User: Here is the target, an ArsR-type helix-turn-helix protein from bacteria: MKTEDHSFLKSETIENVSRIFKVLADPTRIKILYLLSQEECNVNHIAEVLEMSQSAVSHQLSMLRNLRLVKYRREEKTLFYSCDDEHVISLLKQAIEHSEHH

And here is the starting minibinder, 92 residues long: NPVEDLIEEFKKLQKEILEEAKSGVSLKEAKELLNQALDLGMYFGDQIIEERRRRGGDPEEFARYIAKFNKIYEYYKTRIIRIVEELERRQQ

Modelled complex:
Amino acid sequence: MKTEDHSFLKSETIENVSRIFKVLADPTRIKILYLLSQEECNVNHIAEVLEMSQSAVSHQLSMLRNLRLVKYRREEKTLFYSCDDEHVISLLKQAIEHSEHH
Amino acid sequence: NPVEDLIEEFKKLQKEILEEAKSGVSLKEAKELLNQALDLGMYFGDQIIEERRRRGGDPEEFARYIAKFNKIYEYYKTRIIRIVEELERRQQ
């Protein structure tokens, strides 16, 4: 049977994969995730490097944290953000490398 | 009680941020302080929700804790925003 020659993804897996790519389809989120893959940053540093308002950065970080793509630790009044998902970061880096060879 | 501890720590940190904002800082510094206050709002909100998830408890009591947290958050946020707006007016 032709169907037995293939494996099929569960609907939940398909939805999860689709969500990852929808997140990565945003240039701003790509820039933030790539920066955080290189160093731990607070909001001010991210905003300065990416030339964004701090409120726009905070909004993006909130979304990325809810998706478990970034994590934070607190020192007194400051949050420091870093990447939380090695697999998604690896995927992003492969996409970047692919783009640089096309 | 752990939730009350989180709320009291949050309030202390927000008060410290407001006091620094009132100390004659630049517009850039005031905006940075506002973002610290907003970040802490997110952090402590998440911690309070995680405490409920971990321990469970009476939904009505938890709702009162959230209301108290939000009242403190709005109180300090509003005042820090006012300082930023005043500094922006002077720059124009």

Where do they meet?

Model: The binder's second helix lies against the target's strand residues Tyr72, Arg74 and Leu79 and its loop residue Lys77, and reaches Gln54 and Arg65 in a target helix. The binder's first helix adds salt bridges to Arg74 and Lys77. All structures and outcomes here are computed predictions, untested by experiment.

User: Does the first trial, M42Y with D46W, leave binding intact?

Model: Yes, predicted binding is essentially untouched, though the pose differs. In helix 2, Met42 rests on target Tyr72, while Asp46 bonds with target Arg65 and Tyr72. The new Tyr42 instead meets target Arg74 and Glu76, and Trp46 meets Lys77. Neither mutation is kept.

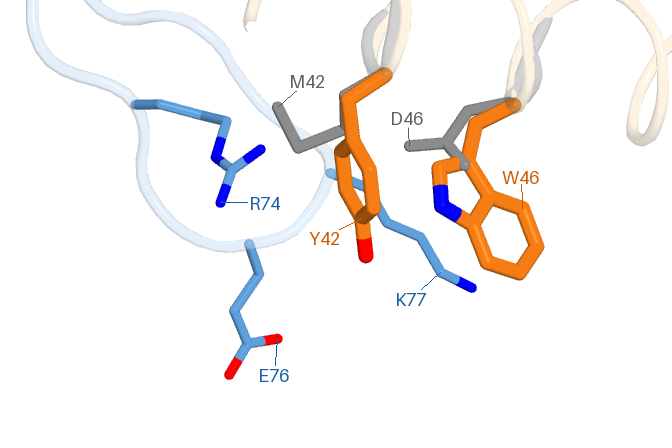
M42Y and D46W, with the old binder laid onto the new pose: old side chains gray, new ones orange, and target Arg74, Glu76 and Lys77 blue. Each close-up shows one of several predicted models, with close polar atoms joined by dashes; the text follows the consensus of the predictions, so the two can differ.

User: Can the Y43W variant out-bind the starting design?

Model: No, it is predicted to tie. Either aromatic side chain lies against target Tyr72, Arg74 and Leu79, so the larger ring seems to add little. The binder keeps Tyr43.

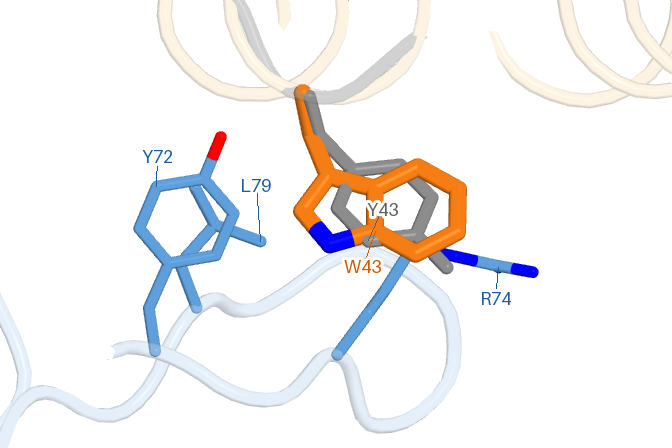
Y43W beside target Tyr72, Arg74 and Leu79.

User: K31T would impair recognition of the target. True?

Model: True, predicted recognition suffers, and the mutation is dropped. Lys31 in binder helix 2 has no stable target contact, so contacts don't explain why the variant's placement becomes uncertain.

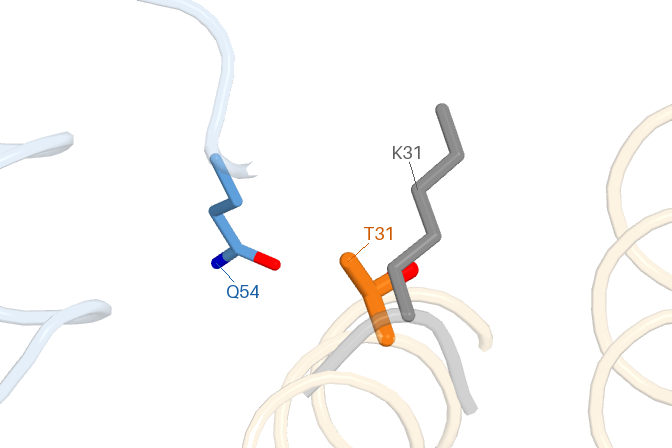
K31T near target Gln54.

User: How does E32H change binding?

Model: It boosts predicted binding, giving the best design so far. Glu32 in helix 2 only grazes target Asn44 and Gln54, whereas histidine rests against Gln54 and hydrogen-bonds to it. A polar ring plausibly suits that amide by offering both surface and a bonding partner.

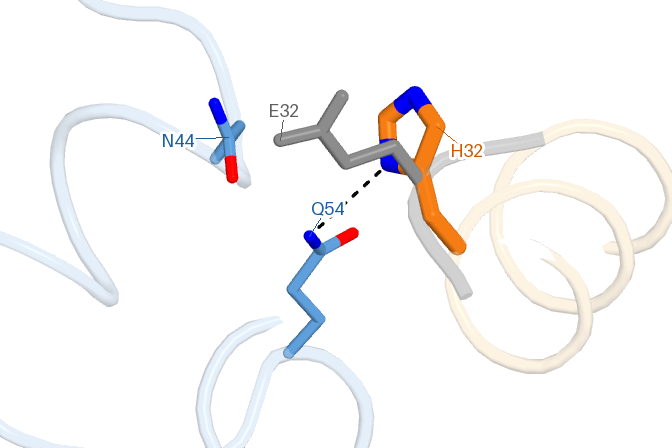
E32H with target Asn44 and Gln54.

User: Is binding worse or better with L40K?

Model: Much worse in the prediction, with no reliable pose. The binder's Leu40, which stays, lies against target Arg74 and Lys77. Leucine probably suits their hydrocarbon stems, while lysine would bring like charges together.

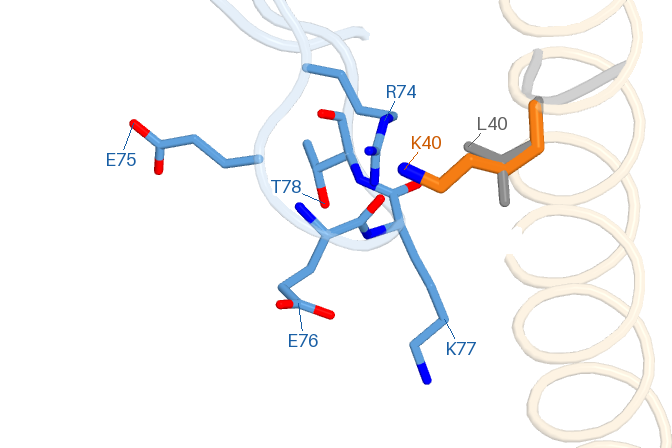
L40K laid onto the earlier pose, beside target residues Arg74 through Thr78.

User: True or false: with N35Y and L40S, the binder falls behind the best design so far.

Model: True, it is predicted to bind far less well and cannot be placed reliably. Binder Asn35 touches target Gln54, where tyrosine may be too bulky, and serine lacks Leu40's nonpolar surface. Either could be responsible, and both are discarded.

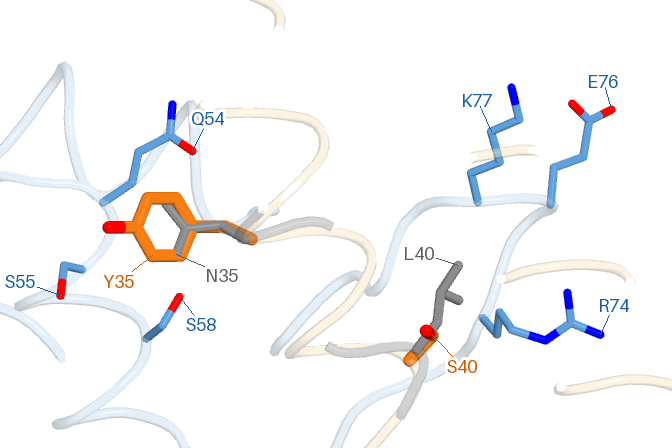
N35Y and L40S with target residues including Gln54, Arg74 and Lys77.

User: Does H32E with G45Y leave binding intact?

Model: No, the pair impairs predicted binding and is dropped. Restoring the binder's Glu32 gives up the hydrogen bond to target Gln54, which is the likely cost. Position 45, further along helix 2, makes no lasting contact as glycine or tyrosine.

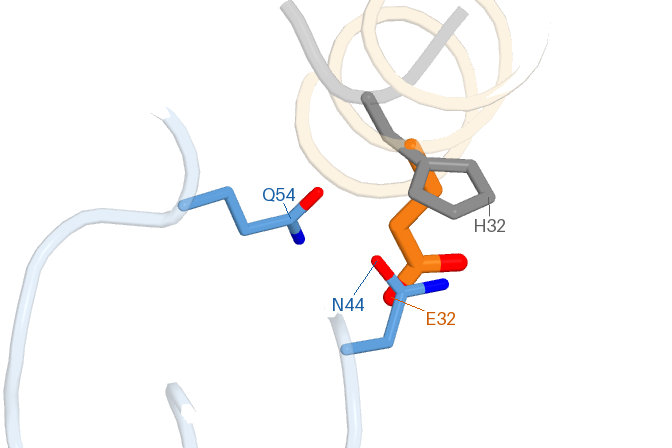
H32E with target Asn44 and Gln54.

User: Can D39S with Y43W out-bind the best design so far?

Model: Yes, it is predicted to, and both mutations carry forward. Binder position 39 still touches target Leu79, and the ring at 43 keeps its partners, while binder Asn35 trades contact with target Gln54 for a hydrogen bond to Ser58. Since Y43W alone tied earlier, the small, uncharged serine may be what helps, though the two could cooperate.

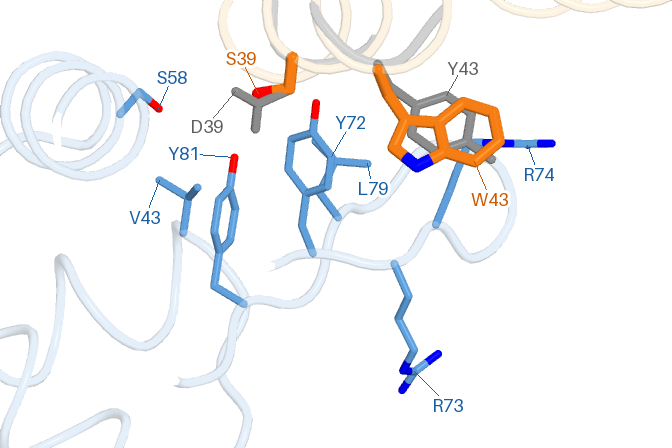
D39S and Y43W with target residues including Ser58, Tyr72, Arg74 and Leu79.

User: L13F with D46K would impair recognition. True?

Model: True, severely: the prediction finds no dependable pose, and neither is kept. Leu13 in helix 1 touches target Lys77, where phenylalanine might crowd. Lysine at 46 replaces the salt bridge to target Arg65 with probable repulsion. Their effects cannot be separated.

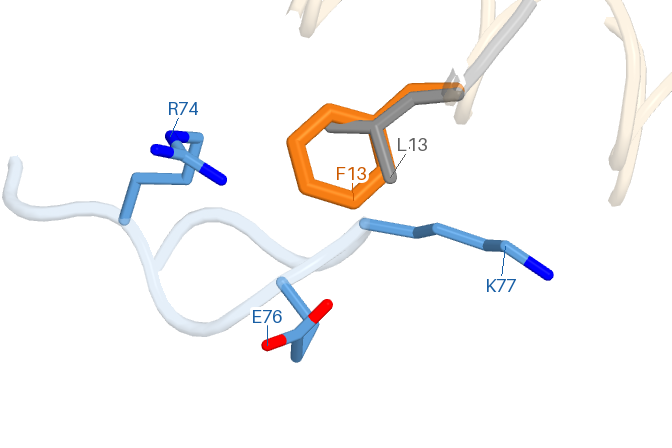
L13F laid onto the earlier pose, near target Arg74, Glu76 and Lys77.

User: Briefly, how do E16Y and W43Q change binding?

Model: They sharply erode predicted binding, leaving the pose uncertain, and are discarded. Glu16 in helix 1 only brushes target Lys77, so the likelier cause is losing the binder's broad Trp43 ring against Tyr72, Arg74 and Leu79.

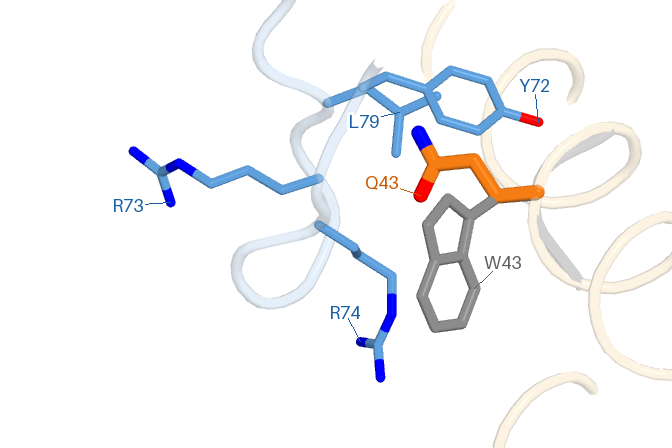
W43Q laid onto the earlier pose, with target Tyr72, Arg73, Arg74 and Leu79.

User: Is binding worse or better with N70Q?

Model: Neither; predicted binding is about the same. Neither amide at this helix 3 position engages the target steadily, and the binder keeps Asn70.

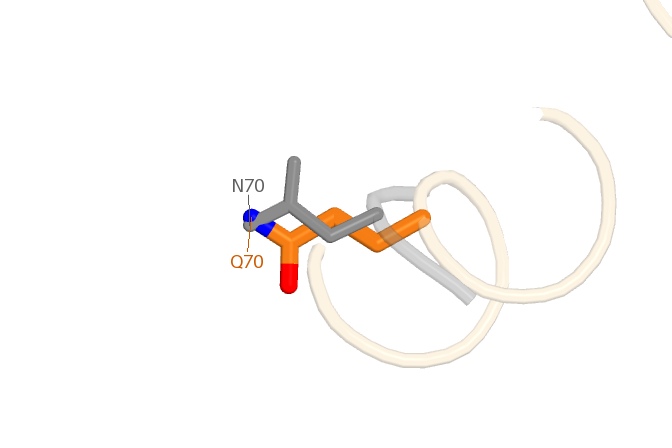
N70Q, with no target residue close enough to draw.

User: True or false: with E9Y and N35L, the binder no longer binds as well.

Model: True, modelled binding is far weaker, with no trustworthy pose. Glu9 in helix 1 forms a salt bridge with target Arg74, and binder Asn35 hydrogen-bonds to target Ser58. Tyrosine lacks the charge and leucine the polar group, so either loss may matter. Both are dropped.

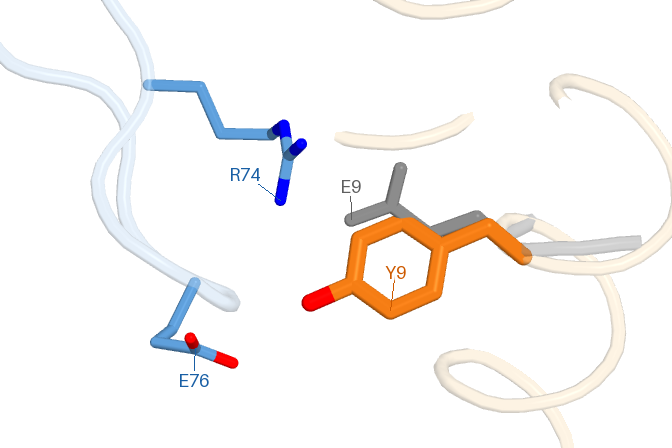
E9Y laid onto the earlier pose, beside target Arg74 and Glu76.

User: Does S39T leave binding intact?

Model: No, it impairs predicted binding, so serine stays. Threonine still touches target Leu79, and binder Asn35 regains contact with target Gln54. The contacts show no clear loss; perhaps the added methyl group hinders a close fit.

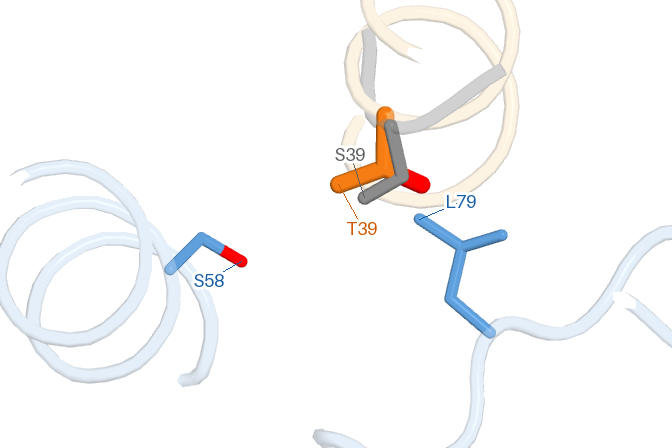
S39T with target Ser58 and Leu79.

User: Can L13Y with D46S out-bind the best design so far?

Model: No, it is predicted to fall far short, without a settled pose, and is set aside. Serine cannot reproduce binder Asp46's salt bridge to target Arg65, and tyrosine may fit against target Lys77 less well than Leu13.

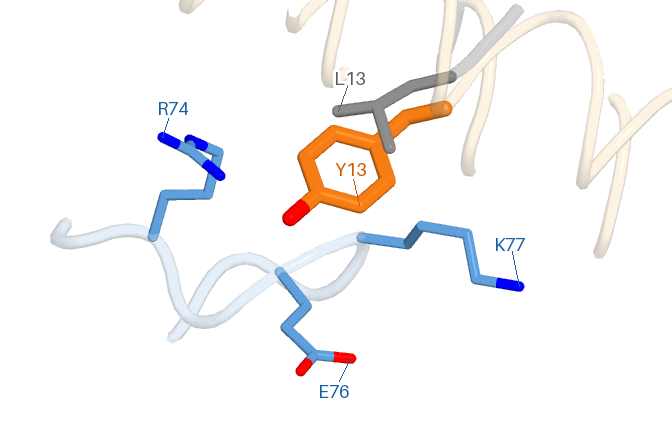
L13Y near target Arg74, Glu76 and Lys77.

User: Q91S would impair recognition. True?

Model: Not true; predicted recognition stays steady. Position 91, at the end of binder helix 3, has no consistent target contact either way, and glutamine remains.

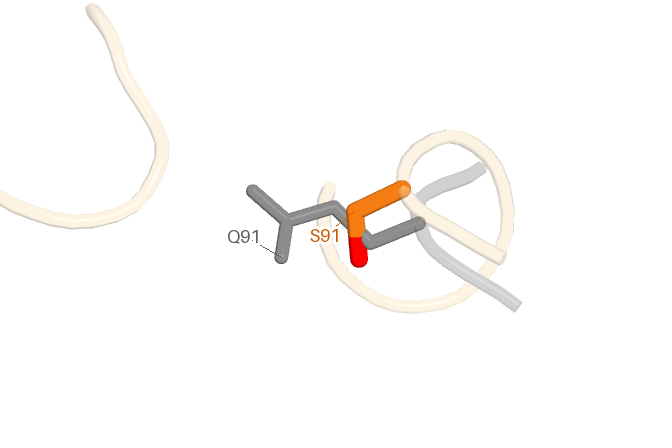
Q91S, with no target residue within drawing range.

User: How do H32Q and W43Q change binding?

Model: They greatly erode modelled binding, leave no reliable pose and are dropped. The binder loses both the His32 ring at target Gln54 and the Trp43 ring on the target's strands. Both trials containing W43Q fare badly, which points to that mutation without isolating it.

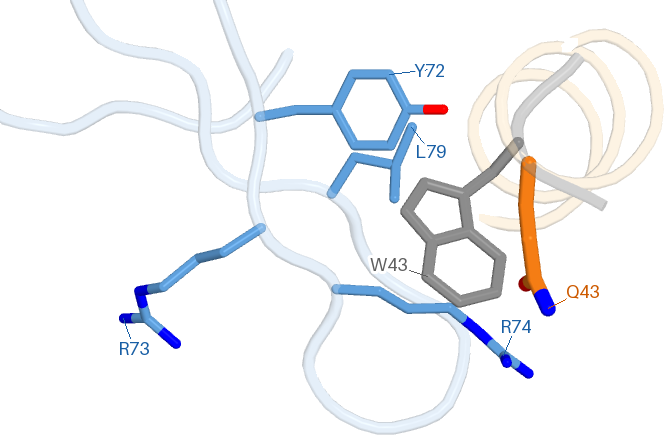
W43Q beside target Tyr72, Arg73, Arg74 and Leu79.

User: Is binding worse or better with H32T and D46L?

Model: Far worse as predicted, with uncertain placement, so neither stays. Threonine may be too short to bond with target Gln54 as histidine does, and leucine cannot make binder Asp46's polar links to Arg65 and Tyr72.

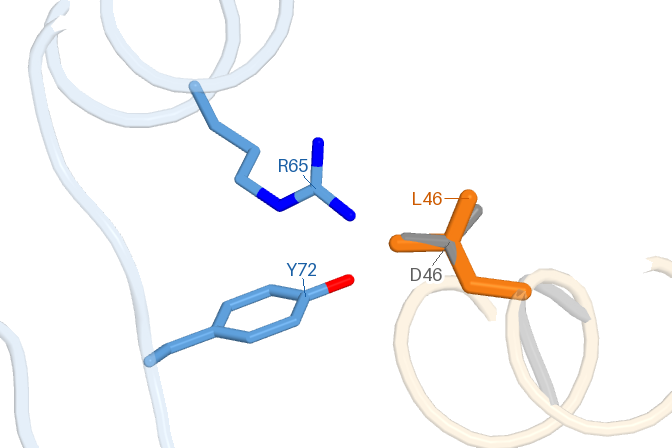
D46L laid onto the earlier pose, with target Arg65 and Tyr72.

User: True or false: with E20K and I81E, the binder falls behind the best design so far.

Model: False; it is predicted to bind far better, and both are kept. In helix 3, Ile81 has no steady partner, but Glu81 hydrogen-bonds to target Ser55. In helix 1, Glu20 skims target Lys77, while Lys20 makes no lasting contact.

The pose also shifts. Binder Lys31 gains a backbone hydrogen bond to target Gln54, and binder Leu34 and Asn35 settle against Gln54 and Asn42, respectively. The binder gives up Glu9's salt bridge, Ile17's contact with target Lys77 and His32's hydrogen bond. Glu81 may anchor the new pose while Lys20 discourages the old one by repelling Lys77, but neither is tested alone.

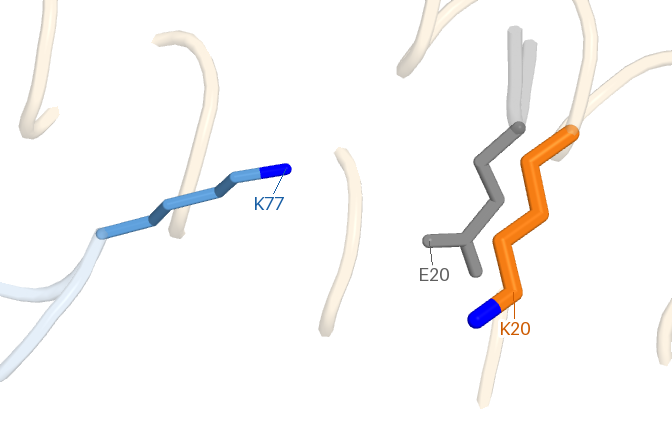
E20K near target Lys77.

User: Does L38H with E81Q leave binding intact?

Model: No, it badly impairs predicted binding. Leu38 in helix 2 lies against target Gln54 and Ser58, and binder Glu81 bonds to target Ser55; neither replacement holds a contact. The pose shifts, losing the recent gains at binder positions 31, 34 and 35 as helix 1 returns to target Arg74 and Lys77. The leucine's fit, the glutamate's charge or both probably support the better pose.

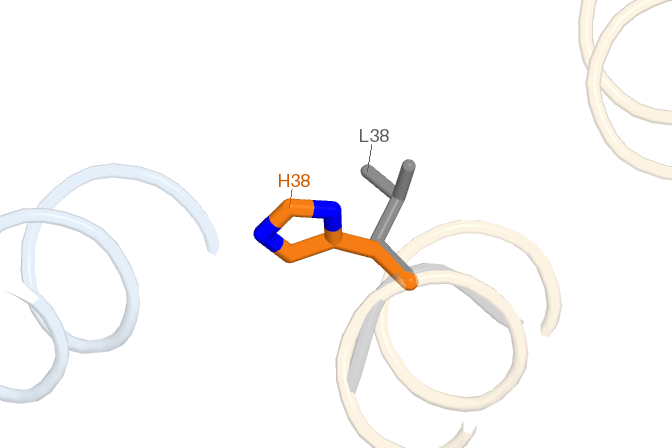
L38H, with the old binder laid onto the new pose and no target residue close enough to draw.

User: Which design is best overall?

Model: The one carrying E20K, E32H, D39S, Y43W and I81E, which has a confidently modelled interface and is predicted to bind far better than the start: NPVEDLIEEFKKLQKEILEKAKSGVSLKEAKHLLNQALSLGMWFGDQIIEERRRRGGDPEEFARYIAKFNKIYEYYKTRIERIVEELERRQQ

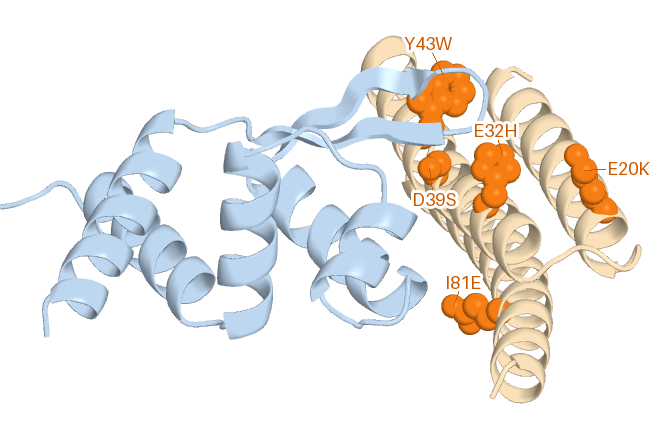
The final complex, with the target pale blue, the binder pale orange and side chains that differ from the start as orange spheres.

User: What does this target want from a binder?

Model: The predictions favor an interface carried by binder helix 2. Facing the target's strands and loop, they favor an aromatic ring at 43, leucine at 40 against Lys77 and a small serine at 39, which in the final design hydrogen-bonds to Leu79's backbone. Binder Met42 adds nonpolar contact nearby. Aspartate at 46 suits target Arg65 and Tyr72, although it is only ever replaced in paired mutations, and one such pair ties in another pose.

Facing target Gln54, Ser55 and Ser58, they favor leucines at binder positions 34 and 38, a polar asparagine at 35 and glutamate at 81 from helix 3. Histidine at 32 helps in the earlier pose, but its final role is less clear.

They argue against lysine at 40 and threonine at 31 or 39. With less certainty, since the evidence comes from pairs, they also discourage losing the ring at 43, the acid at 46, the amide at 35, or Leu38 and Glu81 together.